The target is a DinB-like domain-containing protein from Actinomycetota.

Target sequence: MSQTPAELLAAYKSNGKEFAEVAASIPAADLNKAMPGGEWPPAFVIHHMVDAELHFATRYLHILTSDKPTIINFAEEAYPDRTHYSQRSAAESIALYKSIHAVIENILENASESDWERKGVHFELGEIPMKQFFAKAVGHNAEHAQQLRDLMA

Starting minibinder sequence: MSEEEKFLNRERERVQPYFAYLGFKVRVRAKEISPDTLKRFLALKKRFYATYERAKANSGDIEKSAKDVKEMEEIYAEAKELVKDYISPN

Modelled complex:
């Protein structure tokens, strides 16, 4: 059973708050520390989340303003290397993450029922409604909050 | 340290986070992945990190280090192909 837009928005707000709180709680000395088992350091997870939210935001913007826009794949695995995660500020990423979240929340809170059914064309998945793209983002925020909690345990 | 040794050290450290993220995505989806596929992925993971440690130990030996870094890339490509149908594109 799929969640309603209202349920998804409530979860998005809760998951975003939780991620930001966990991220802000990490001591500076631990942000870029080598992790057991070769896991990403916490800073990489933080930078990944702001990059993901930037991508997701552009999807909603395009879907709301164009008919069936092409949706670009987020090639997330290349970002630590190609955008130099080891040189980026966790504090700056957390601040941007919160701001992007606030903007997405406002836009989607004001979206009509028909807006949620508007589609983008994912190069691999085909025509996908905005609601489904957003549901994935909601889950993604929760997954990475749990990832940070696990790294800090 | 030679320029070639520096390059190989950078390549070793570049590849490892790619595999680490793939491992995270598999872990999140572990209940949805067939037991056989998950077992094969875990074998590749064990081999990848053994190769990574060997590459670090061999960093002063250009031929051994280059072979190990290439093996890391090959294991990553194989692991990615193995699980591609379980890992949704974003």
């Amino acid at each position: 059973m799929s969640q309603t837009p209202a349920e998804l928005l409530a979860a998005y707000k809760s998951n975003g708050k939780e991620f930001a709180e966990v991220a802000a709680s990490i001591p500076a000395a631990d942000l870029n520390k080598a992790m057991p088992g070769g896991e990403w350091p916490p800073a990489f997870v933080i930078h990944h989340m702001v990059d993901a939210e930037l991508h997701f935001a552009t999807r909603y913007l395009h879907i709301l303003t164009s008919d069936k826009p092409t949706i670009i794949n987020f090639a997330e695995e290349a970002y630590p290397d190609r955008t130099h995660y080891s040189q980026r500020s966790a504090a700056e990423s957390i601040a941007l993450y919160k701001s992007i979240h606030a903007v997405i929340e406002n836009i989607l809170e004001n979206a009509s029922e028909s807006d949620w059914e508007r589609k983008g064309v994912h190069f691999e998945l085909g025509e996908i409604p905005m609601k489904q793209f957003f549901a994935k983002a909601v889950g993604h925020n929760a997954e990475h909050a749990q990832q940070l909690r696990d790294l800090m345990a | 340290m030679s320029e070639e040794e520096k390059f190989l050290n950078r390549e070793r450290e570049r590849v490892q986070p790619y595999f680490a993220y793939l491992g995270f995505k598999v872990r999140v989806r572990a209940k949805e992945i067939s037991p056989d596929t998950l077992k094969r992925f875990l074998a590749l993971k064990k081999r990848f990190y053994a190769t990574y440690e060997r590459a670090k130990a061999n960093s002063g030996d250009i031929e051994k280090s280059a072979k190990d870094v290439k093996e890391m890339e090959e294991i990553y490509a194989e692991a990615k192909e193995l699980v591609k149908d379980y890992i949704s594109p974003n």

None of these binders was made or assayed, so every structure and every effect on binding is a prediction.

The first trial made the mutation A20L in the binder's first helix, where Ala20 only grazed the target's Gly38 and Trp40. Predicted affinity decreased sharply. The model could not place the mutant reliably, which suggests that leucine was too large for this spot. The starting design remained the template.

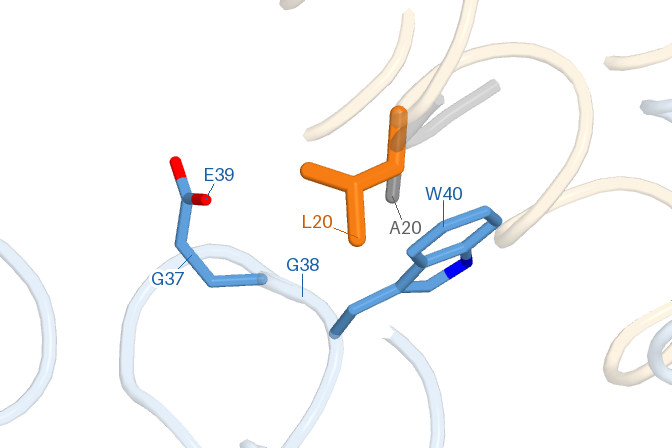
A20L beside target Gly37, Gly38, Glu39 and Trp40, with the old side chain in gray, the new one in orange and target residues in blue. Dashes in these pictures mark polar contacts in a single prediction; the discussion ignores those that don't recur across predictions.

M1Q changed the binder's first residue, which had no lasting contact with the target. Predicted affinity was essentially unchanged. Glutamine stayed clear of the target too, and although the binder's tail shed contacts with target His122 and Leu125, this had no evident cost. The mutation was dropped.

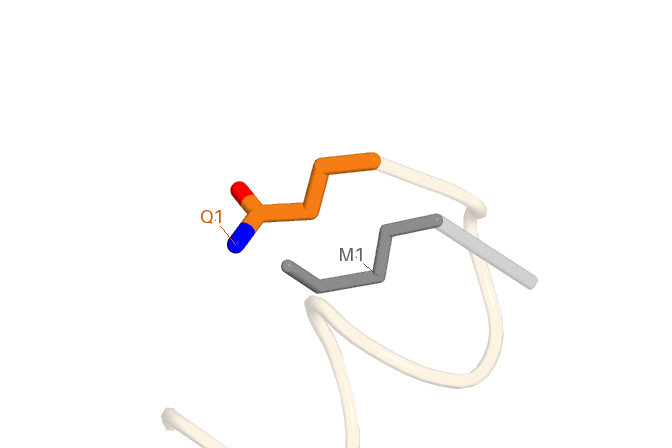
M1Q, with no target residue near enough to draw.

F24Q replaced a first-helix ring that lay against target Glu143, His144 and Gln147. By the model, the mutant was much less likely to bind. No dependable complex emerged, probably because a flexible, polar side chain could not replace the ring's broad surface. Phe24 stayed.

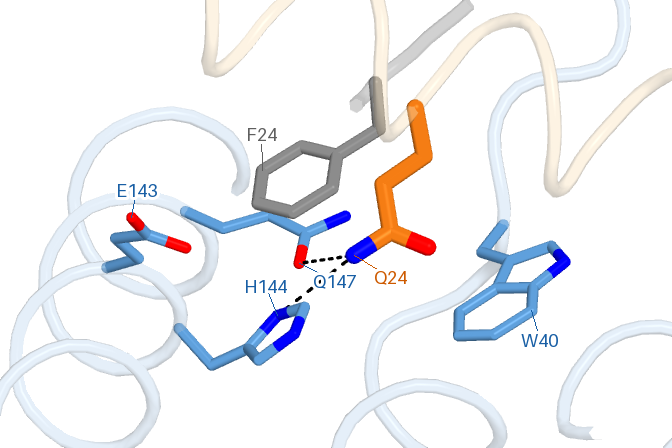
F24Q with target Trp40, Glu143, His144 and Gln147.

P17S altered a first-helix proline that touched target Phe44 and hydrogen-bonded through its backbone to target Trp40. Predicted affinity increased, and this became the template. Serine kept the backbone bond and added its own hydrogen bond to Trp40, a plausible source of the gain, as was removing a proline from a helix. The salt bridge to target Asp81 also passed from the binder's Arg14 to Arg10, while binder Tyr18 let go of that aspartate.

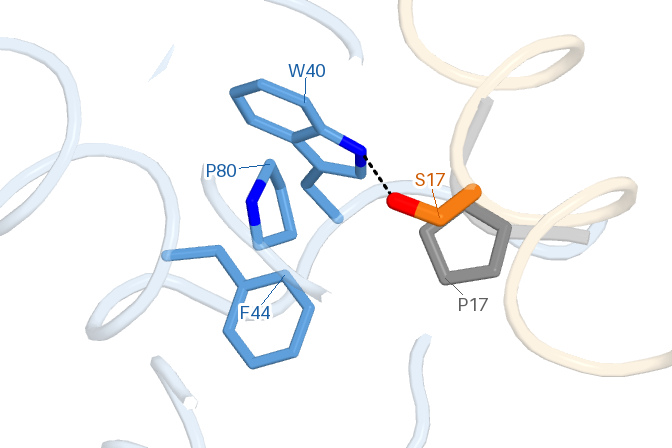
P17S with target Trp40, Phe44 and Pro80.

Next came R14L, at a first-helix arginine that still rested against target Asp81. The result was a large decrease in predicted affinity, so Arg14 was retained. Leucine touched Asp81 as well, while target Gly38 traded contact with binder Tyr49 for binder Gln16. These shifts hardly explain the loss, though a nonpolar group may be a poor neighbor for a carboxylate.

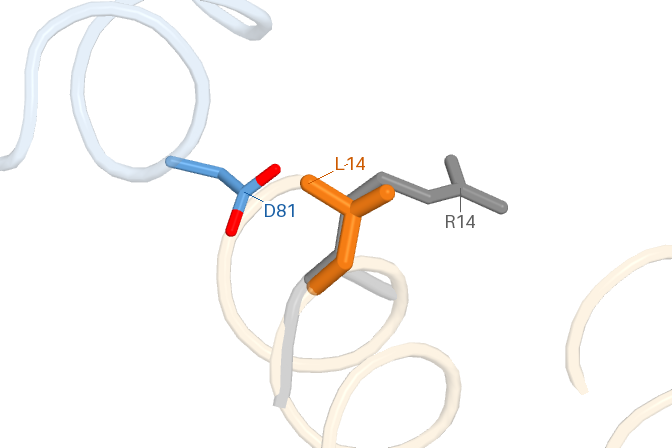
R14L with target Asp81.

F7Y added a hydroxyl to a first-helix residue with no consistent target contact. The model rated the mutant about as likely to bind as the template. Tyrosine made no contact either, and it was not adopted.

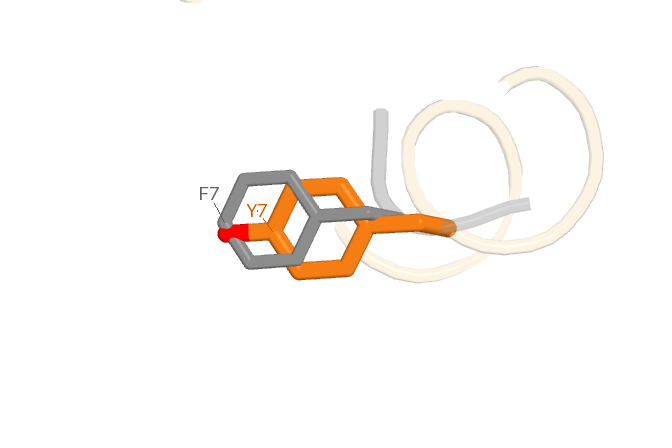
F7Y, with no target residue in drawing range.

In the second helix, K39A removed a lysine that did not engage the target. Predicted affinity held steady. Alanine was equally uninvolved, so the charge seemed to matter little, and the template stayed as it was.

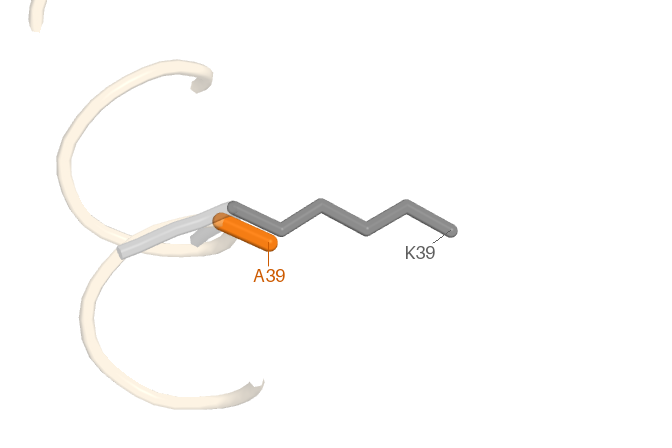
K39A, with no target residue close by.

One trial paired R14Q with P89I. Binder Arg14 leaned on target Asp81, and Pro89, in the binder's tail, lay against target His122, Glu124 and Leu125. The pair decreased predicted affinity and was discarded. Gln14 hydrogen-bonded to Asp81, while Ile89 shifted to target Phe123 and Glu124 and made a backbone hydrogen bond to target Lys136. Binder Asn90 came away from target Phe74. Either the lost charge or the rearranged tail could have been responsible.

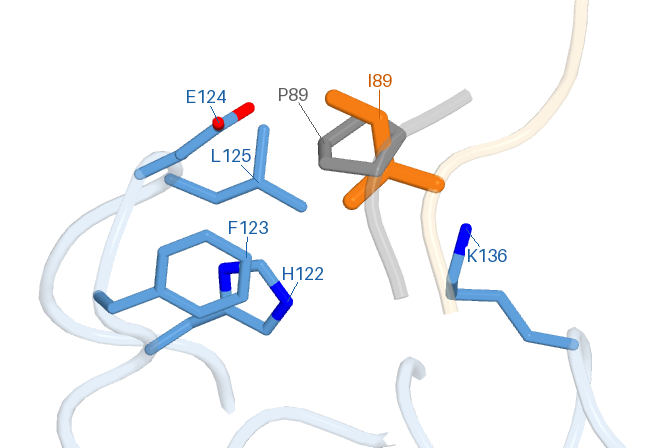
P89I with target His122, Phe123, Glu124, Leu125 and Lys136.

F24L returned to the ring covering target Glu143, His144 and Gln147. Predicted affinity fell steeply, and Phe24 was kept. Leucine reached only Gln147. Taken with the glutamine result, this suggested that the site needed the size and flat shape of a ring, and that hydrophobicity alone was insufficient.

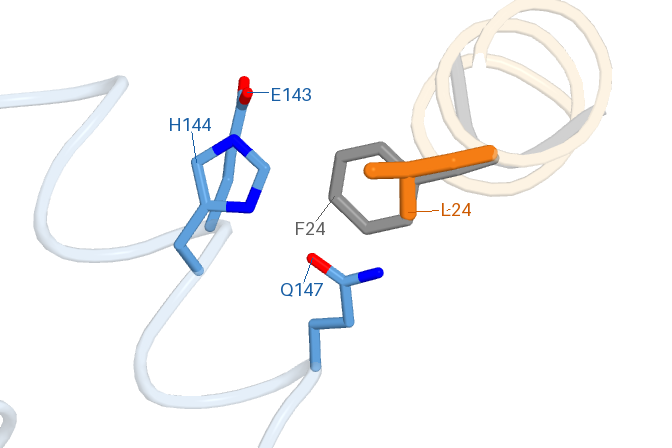
F24L with target Glu143, His144 and Gln147.

Y18L and Y21I exchanged two first-helix tyrosines together. Tyr18 touched target Glu77 and Ala78, while Tyr21 met target Trp40, His48 and Glu76, hydrogen-bonding to the last. This mutant was less likely to bind, by the model, and was set aside. Leu18 touched only Glu77, and Ile21 sat against Trp40, Glu76 and Glu77 without the hydrogen bond. Binder Ser17 also lost its bonds to Trp40, and binder Arg14 left target Asp81. The helix may have settled differently, though neither mutation could be blamed individually.

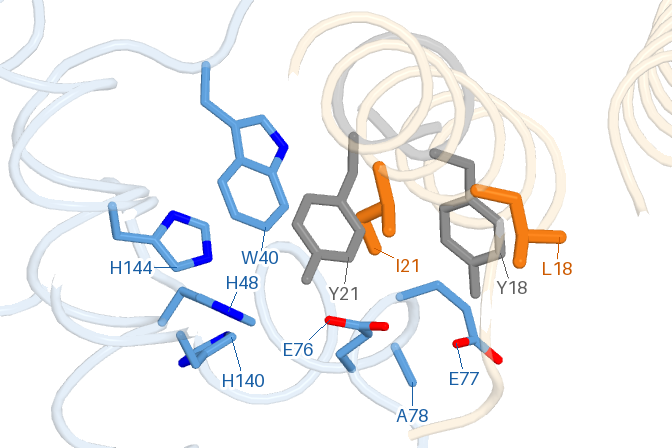
Y21I and Y18L with target residues including Trp40, His48, Glu76, Glu77 and Ala78.

R10H and G23I were also combined in the first helix, where Arg10 formed a salt bridge with target Asp81 and Gly23 had no regular partner. Together they increased predicted affinity and gave a new template. His10 held Asp81 by a hydrogen bond, and Ile23 settled against target Gly38 and Glu39. The binder's Ala20 and Phe24 now touched Glu39 too, and its Arg27 gained a salt bridge with target Asp150. Fuller coverage of the Glu39 loop and a helix firmed by replacing glycine were plausible reasons, but the mutations were never separated.

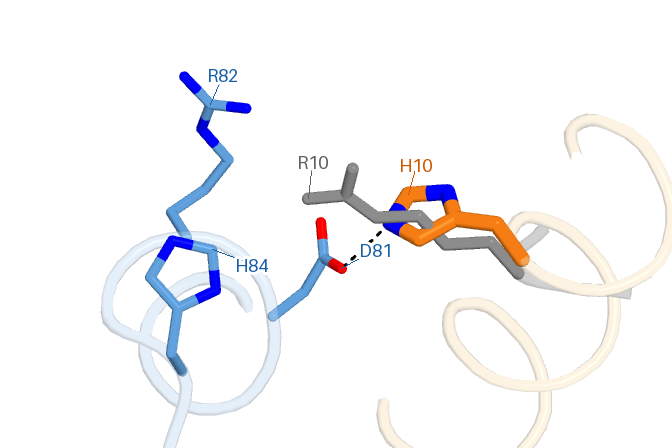
R10H with target Asp81, Arg82 and His84.

A20T came with V28N, both in the first helix. Ala20 by then sat against target Glu39 and Trp40, and Val28 against target Glu143. The model found the double mutant far less likely to bind, so neither was kept. Thr20 hydrogen-bonded to the backbone of target Gly38 and Asn28 to Glu143, but binder Ile23 lost the target loop and binder Ser17 lost its backbone bond to Trp40. Crowding at position 20 would fit the earlier leucine result, although Asn28 might have contributed.

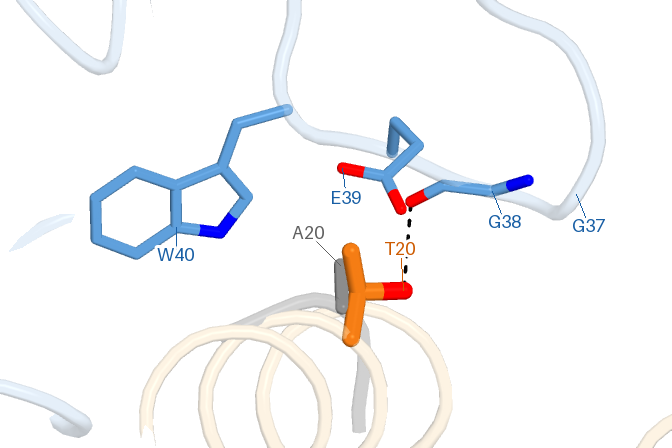
A20T with target Gly37, Gly38, Glu39 and Trp40.

S17F put a ring in place of the serine whose side chain and backbone both bonded to target Trp40. A large drop in predicted affinity followed, and Ser17 stayed. Phenylalanine kept the backbone bond and reached target Phe44 and Pro80, but the side-chain bond was gone. The binder's Ile23 and Phe24 also lost target Glu39, and its Arg27 lost target Asp150. The bulk probably displaced the helix in a way that compact proline and serine had not.

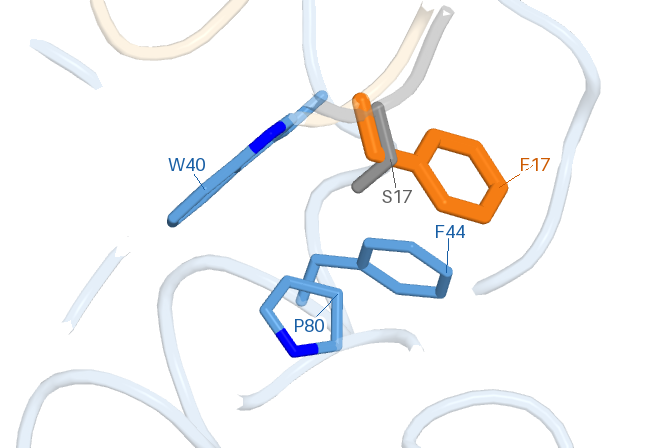
S17F with target Trp40, Phe44 and Pro80.

Y21L and N90L changed the first helix and the tail at once. Tyr21 touched target Trp40, His48, Glu76 and Glu77. Asn90 touched target Phe74 and made a backbone bond to target His122, and both residues hydrogen-bonded to Glu76. Predicted affinity rose, and both mutations entered the template. Leu21 kept contact with Trp40, Glu76 and Glu77, and binder Lys25 formed a salt bridge with Glu76. Leu90 nestled among target Phe56, Phe74 and His140, its backbone bonding to target Arg59. That aromatic patch plausibly suited leucine better than asparagine, though the gain could be credited only to the pair.

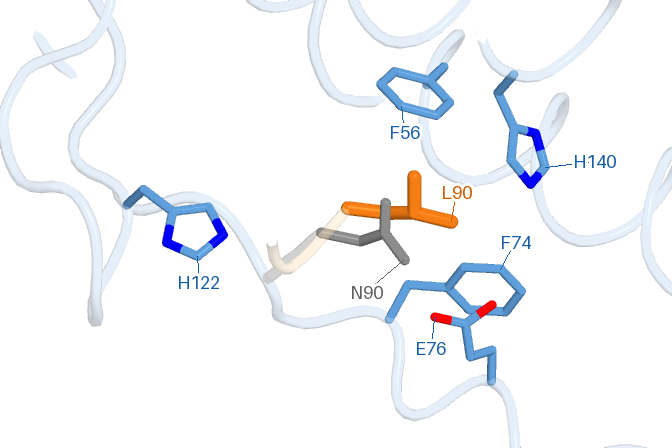
N90L with target Phe56, Phe74, Glu76, His122 and His140.

R27Q neutralized the first-helix arginine that formed salt bridges with target Glu39 and Asp150. It decreased predicted affinity and was not carried forward. Glutamine found no stable partner, binder Ile23 lost target Gly38 and Glu39, and binder Ala20 lost target Trp40. The long, charged side chain had probably helped hold this stretch of helix against the target.

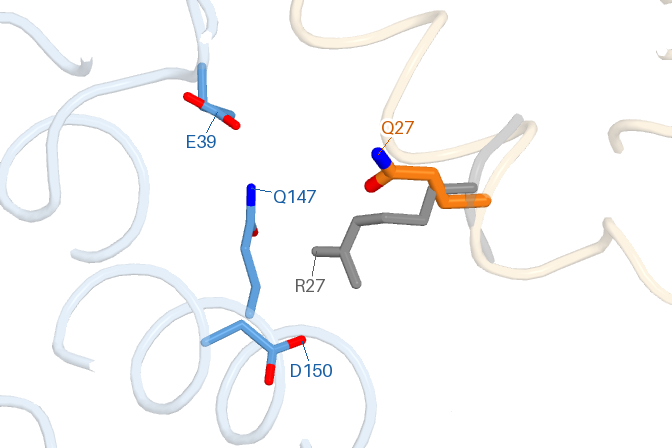
R27Q with target Glu39, Gln147 and Asp150.

The best design carried R10H, P17S, Y21L, G23I and N90L. By the model it was far more likely to bind than the starting design, and its interface was predicted with confidence.

Final sequence: MSEEEKFLNHERERVQSYFALLIFKVRVRAKEISPDTLKRFLALKKRFYATYERAKANSGDIEKSAKDVKEMEEIYAEAKELVKDYISPL

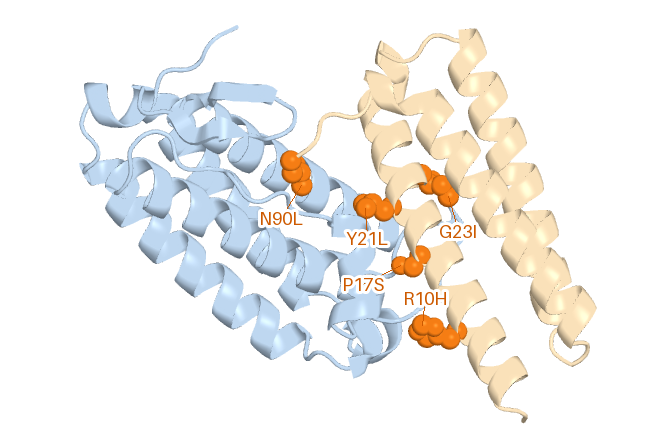
The final complex, with the target in pale blue, the binder in pale orange and side chains that differ from the start as orange spheres.

Against this target, the predictions favored a binder whose first helix carried most of the interface. The clearest preferences were phenylalanine at position 24 over target Glu143, His144 and Gln147, a small hydrogen-bonding serine at 17 and alanine at 20 beside target Trp40, and arginines at 14 by target Asp81 and at 27 between target Glu39 and Asp150. Supported only in pairs were binder His10 with Ile23, the latter on the target's Gly38 and Glu39, and binder Leu21 with Leu90, the latter against target Phe56, Phe74 and His140. Changes at binder positions 1, 7 and 39 made little difference. The predictions argued against bulk at 17 or 20, giving up the ring at 24, and uncharged residues at 14 or 27, and new contacts were no advantage when established ones were lost along the helix.